The starting design is an antibody Fv that sits against a largely helical face of a DUF4287 domain-containing protein from Actinomycetes. Every structure and outcome here comes from computational prediction, with nothing measured at the bench.

Target: MSFQAYLDNAEKQTGITPRAFLDLAAAKNLTKPGEIIAWLKEEHTLGHGHATAIARLITKGPEFIAEHHTGGAALHLDGLAARP

Starting design: VH: EVQLVQSGAEVKKPGSSVKVSCKASGYTFKDYAISWVRQAPGQGLEWMGEIIIGLDLAYYAQKFQGRVTITADESTSTAYMELSSLRSEDTAVYYCARRLDFDTNALDYWGQGTLVTVSS VL: NFMLTQPHSVSESPGKTVTISCTRSSGSIGRSPVQWYQQRPGSAPTTVIYRNSERPSGVPDRFSGSIDSSSNSASLTISGLKTEDEADYYCQSEDLRANSLVFGGGTKLTVL

Binder residues carry H: or L: for the heavy or light chain, and target residues have no prefix. Numbering runs sequentially along each chain.

In CDR-H2, H:L55 lies against F3, Y6, T52 and A53, while CDR-H3 meets the stretch from H48 to H50. Target H48 is surrounded by H:E50, H:R99 and L:N99. The light chain supplies the salt bridges, with L:E94 pairing with K41 and both L:R31 and L:R97 with E42. Each candidate is made from the incumbent, the best design so far, and compared with it.

## Candidate 1

With E to W at position L:94, the modelled interface deteriorates sharply. This CDR-L3 glutamate pairs with K41, and a bulky, neutral indole cannot replace its charge. The variant has no reliable pose, so the lost salt bridge is only a likely cause.

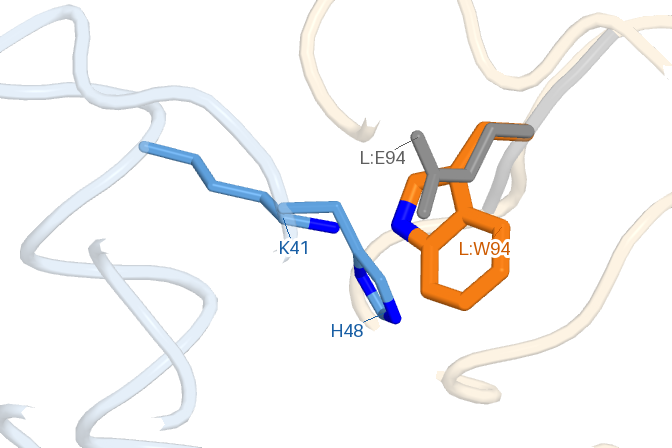
E to W at L:94 near K41 and H48, overlaid on the earlier pose, with the old side chain gray, the new one orange and target residues blue. In every panel, a dashed line is a polar contact in that particular model; only those that persist from model to model count as bonds in the text.

## Candidate 2

R to N at position H:99 comes with E to R at position L:94, and the modelled interface deteriorates badly. The first removes the CDR-H3 arginine lying against H48, and the second puts a positive charge where K41 had an acidic partner. Repulsion is plausible, but the pose is uncertain and the effects cannot be separated.

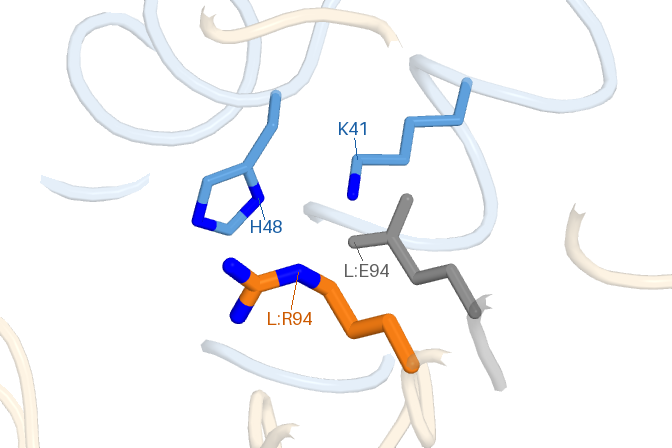
E to R at L:94, with K41 and H48.

## Candidate 3

R to K at position L:97 improves the modelled interface, and this candidate becomes the incumbent. The arginine touched A38 and formed a salt bridge with E42, whereas the lysine simply rests against E42. Over in CDR-H2, H:L55 and H:D56 gain backbone hydrogen bonds to R56, while H:L55 lets go of Y6 and H69. The local contacts do not explain the gain, which may come from this wider adjustment.

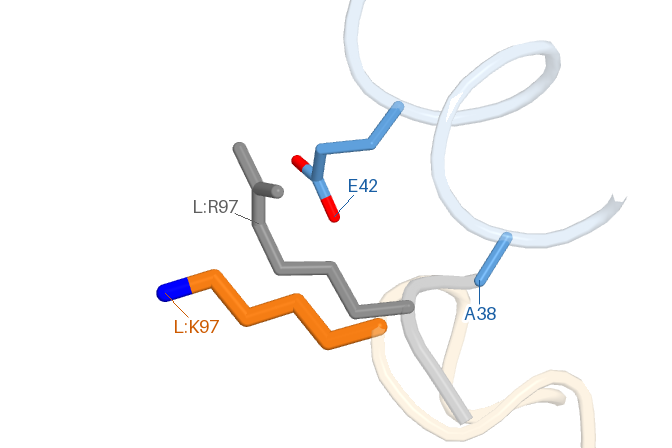
R to K at L:97 beside A38 and E42, with the old binder overlaid on the new pose.

## Candidate 4

The modelled interface deteriorates with E to D at position L:94. Aspartate keeps the salt bridge to K41, but H:R99 no longer lies near that lysine and H:D103 loses its backbone hydrogen bond with H48. Reaching K41 with a shorter side chain may pull the neighbouring contacts out of place.

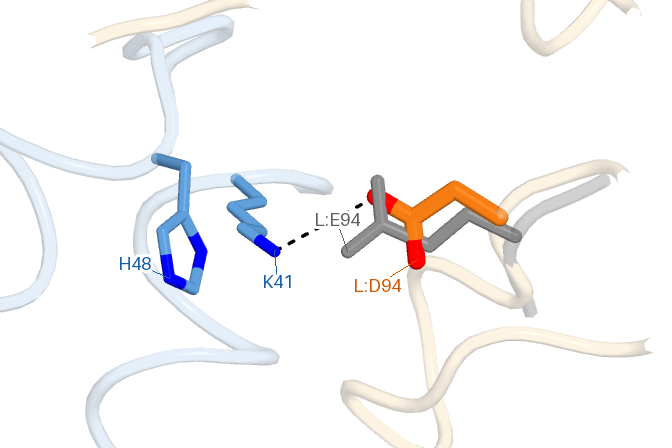
E to D at L:94, with K41 and H48.

## Candidate 5

L to Q at position H:55 makes the modelled interface deteriorate markedly. Glutamine keeps the leucine's contacts with T52, A53 and R56, and adds hydrogen bonds to T52 and the backbone of G49 and A53, but it loses F3. The new bonds apparently cannot repay the cost of putting an amide in a hydrophobic patch.

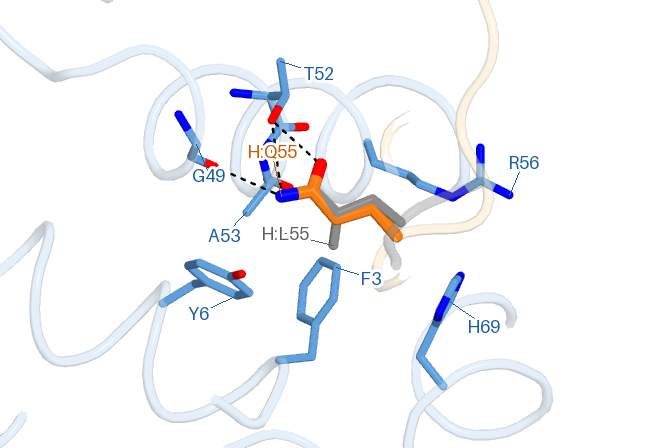
L to Q at H:55, among F3, Y6, G49, T52 and A53.

## Candidate 6

After N to F at position L:99, the modelled interface deteriorates severely. In the incumbent, this CDR-L3 asparagine fits against I37 and A38 and hydrogen-bonds to K41. Phenylalanine cannot make that bond and may be too large, though the variant cannot be placed well enough to tell.

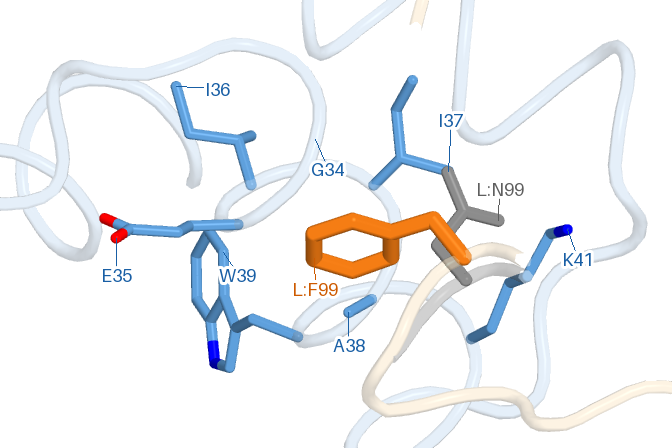
N to F at L:99 near I37, A38 and K41, overlaid on the earlier pose.

## Candidate 7

The substitution is L to Y at position H:55, and the modelled interface deteriorates steeply. No dependable pose emerges to show what becomes of the contacts with F3, T52 and A53. Taken with the glutamine result, this suggests a patch that prefers a nonpolar side chain of moderate size.

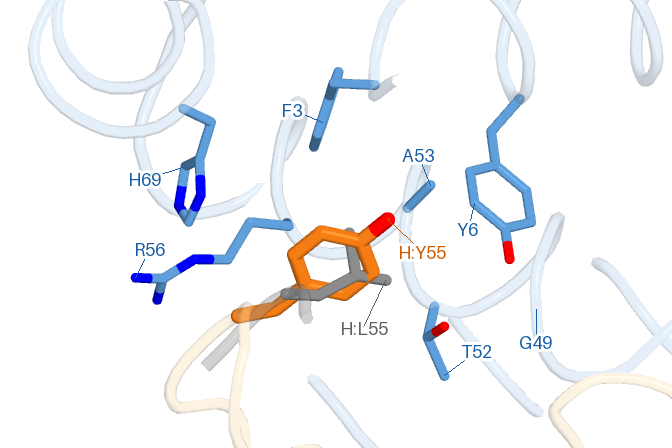
L to Y at H:55, among F3, Y6, T52 and A53.

## Candidate 8

Combining G to D at position H:54 with R to N at position H:99 brings a large deterioration in the modelled interface. The CDR-H2 glycine only grazes H69, but may give the loop flexibility that aspartate lacks. Asparagine, meanwhile, has less reach toward H48 than arginine. The pose is unresolved, and either substitution could be responsible.

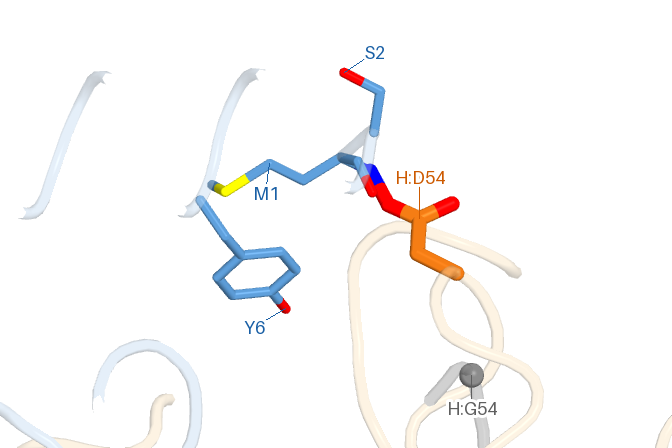
G to D at H:54, with M1, S2 and Y6.

## Candidate 9

The modelled interface deteriorates greatly with E to L at position H:50. This glutamate at the start of CDR-H2 both touches H48 and hydrogen-bonds to it. Leucine offers the imidazole no polar partner, a reasonable explanation that the uncertain pose cannot confirm.

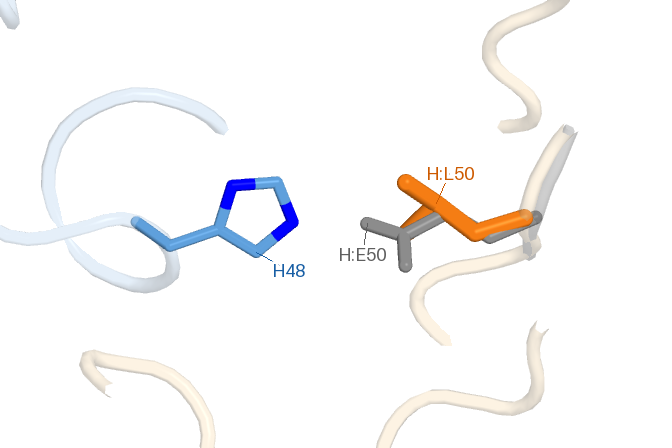
E to L at H:50 beside H48, overlaid on the earlier pose.

## Candidate 10

R to K at position H:99 is paired with N to W at position L:99, and the modelled interface deteriorates heavily. Lysine keeps the charge but lacks arginine's flat guanidinium for lying against H48. Tryptophan, like phenylalanine, may crowd I37 and A38. With no trustworthy pose, both ideas remain conjecture.

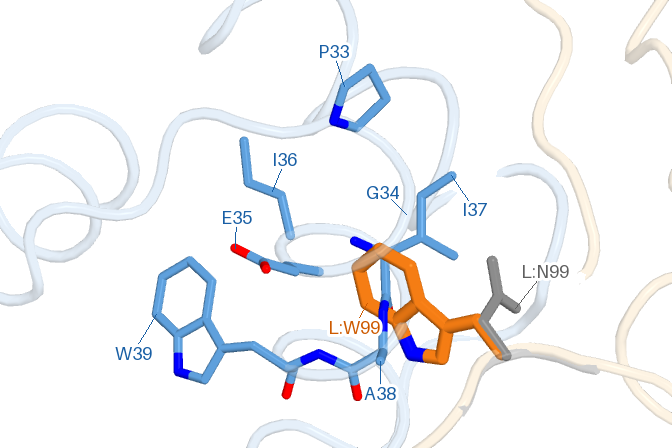
N to W at L:99 near G34, I37 and A38, overlaid on the earlier pose.

## Candidate 11

With F to D at position H:102 and D to L at position H:103, the modelled interface improves greatly, and both are carried forward. Previously, the phenylalanine lay against Y6 and G49, and the aspartate hydrogen-bonded along H48 to H50. Now H:D102 only brushes G47 and H48, while H:L103 rests on T45.

The whole pose shifts. In CDR-H1, H:K30 and H:D31 gain hydrogen bonds to the backbone of M1, and CDR-H2 gives up its backbone bonds to R56. Since the substituted residues touch less than before, the benefit probably lies in the new seating, and neither can be credited alone.

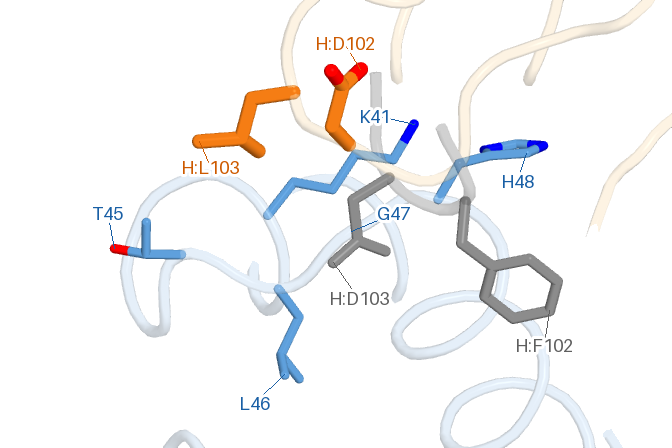
F to D at H:102 and D to L at H:103 near T45, G47 and H48, with the old binder overlaid on the new pose.

## Candidate 12

E to D at position L:94 returns on the new incumbent, and the modelled interface deteriorates sharply. This time aspartate loses the K41 salt bridge and finds no stable contact, while H:I52 loses its contact with H48 and H:R99 its hydrogen bond there. In both poses, glutamate's length seems to matter along with its charge.

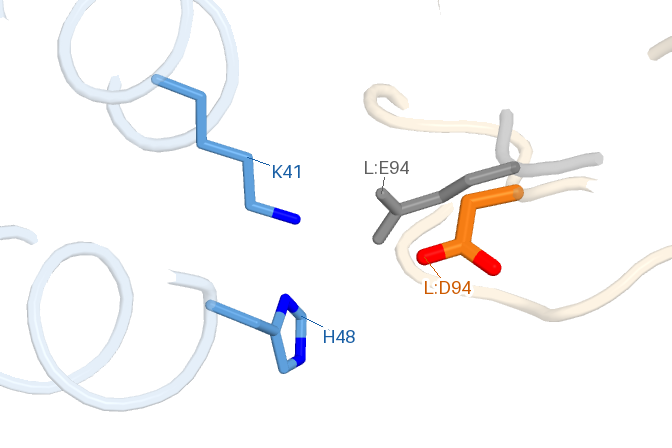
E to D at L:94, with K41 and H48.

## Candidate 13

Together, L to V at position L:96 and N to Q at position L:99 improve the modelled interface, giving a new incumbent. Valine keeps A38 and K41 and trades E42 for I37. Glutamine settles against I37, which the asparagine only skimmed in this pose. Elsewhere, L:K97 reaches A38, and H:Y59 exchanges its T52 contact for a hydrogen bond to H48. A closer fit of CDR-L3 along the helix is the likely reason, though the individual shares are unknown.

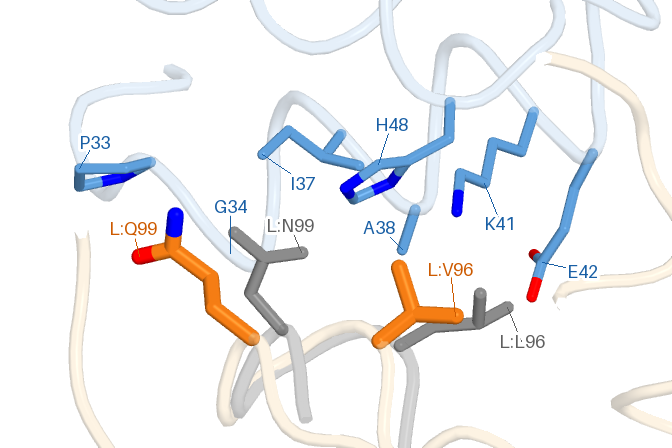
L to V at L:96 and N to Q at L:99, with I37, A38, K41, E42 and H48.

## Candidate 14

G to Y at position H:54 causes the modelled interface to deteriorate strongly. Glycine made only glancing contact with the target's N-terminus, whereas tyrosine lies against M1, S2 and Y6 and hydrogen-bonds to the backbone of M1 and S2. However, H:K30 and H:D31 lose their hold on M1, so the ring appears to displace better contacts than it makes.

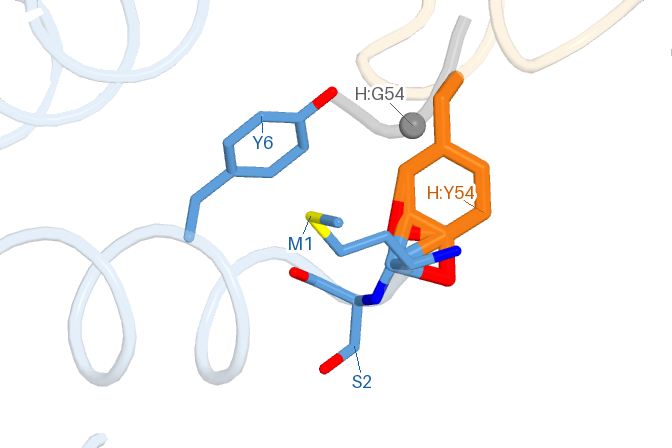
G to Y at H:54, with M1, S2 and Y6.

## Candidate 15

This candidate carries R to Y at position H:99 and V to D at position L:96, and its modelled interface deteriorates badly. Tyrosine keeps neither the arginine's packing against H48 nor its hydrogen bond. Aspartate stays beside A38 and K41 but loses I37, and forms no salt bridge with the lysine. Either loss could matter.

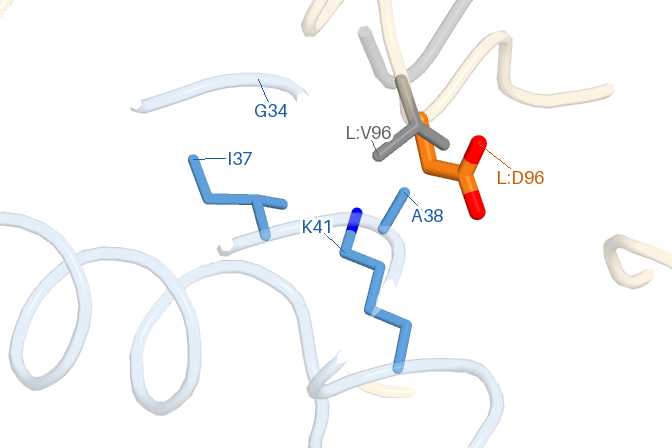
V to D at L:96, with G34, I37, A38 and K41.

## Candidate 16

D to Y at position H:101 and D to L at position H:102 make the modelled interface deteriorate substantially. In the incumbent, H:D101 hydrogen-bonds to H50 and to the backbone of H48 and G49. Tyrosine keeps the H50 bond and touches Y6, but loses the backbone bonds. Leucine at H:102 remains as peripheral as the aspartate was. The contacts point toward H:101, although no candidate isolates it.

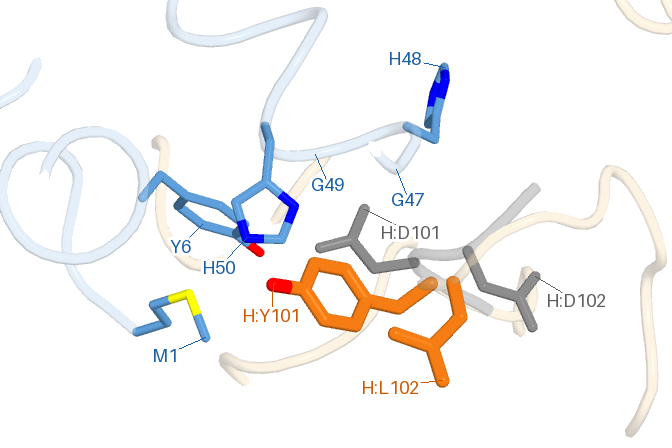
D to Y at H:101 and D to L at H:102, with Y6 and G47 through H50.

## Candidate 17

With R to Y at position H:99 alone, the modelled interface deteriorates severely. Tyrosine makes no lasting contact where arginine held H48, and H:Y59 also loses its bond to that histidine. Arginine's hold on H48 seems to outweigh its proximity to the positive K41. This substitution could account for candidate 15 by itself, leaving the effect of aspartate at L:96 open.

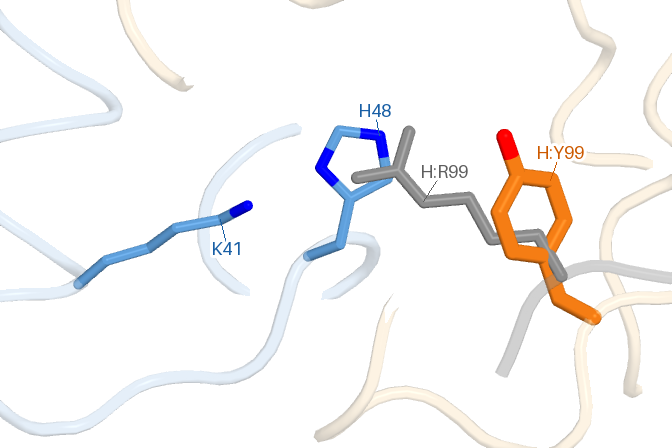
R to Y at H:99, with K41 and H48.

## The final design

The best design is candidate 13, which differs from the start at H:D102, H:L103, L:V96, L:K97 and L:Q99. Its modelled interface is greatly improved and is predicted with confidence.

Final design: VH: EVQLVQSGAEVKKPGSSVKVSCKASGYTFKDYAISWVRQAPGQGLEWMGEIIIGLDLAYYAQKFQGRVTITADESTSTAYMELSSLRSEDTAVYYCARRLDDLTNALDYWGQGTLVTVSS VL: NFMLTQPHSVSESPGKTVTISCTRSSGSIGRSPVQWYQQRPGSAPTTVIYRNSERPSGVPDRFSGSIDSSSNSASLTISGLKTEDEADYYCQSEDVKAQSLVFGGGTKLTVL

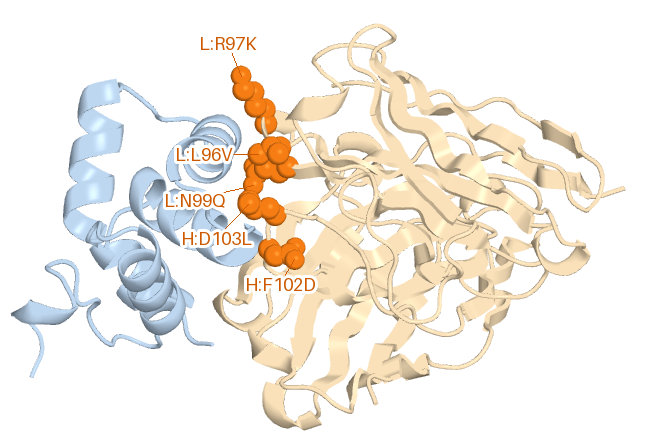
The final complex, with the target pale blue, the binder pale orange and side chains that differ from the start as orange spheres.

## What the target wants

The predictions favor polar partners around target H48: glutamate at H:50 and arginine at H:99, joined by H:Y59 and by an aspartate at H:101 that bonds to the loop backbone. Target K41 calls for glutamate at L:94, where even aspartate falls short.

On either side, they favor close packing by moderately sized side chains. Leucine at H:55 suits the patch formed by F3, Y6, T52 and A53. Valine at L:96 and glutamine at L:99, tested as a pair, fit the helix around I37, with lysine preferred to arginine at L:97. Aspartate at H:102 and leucine at H:103, also supported only as a pair, accompany a pose in which CDR-H1 holds M1.

The things to avoid are leucine at H:50, glutamine at H:55, and aromatic rings at H:54, H:55, H:99, L:94 or L:99. Extra local contacts do not ensure better predicted binding, so each substitution is best judged by what happens across the whole interface.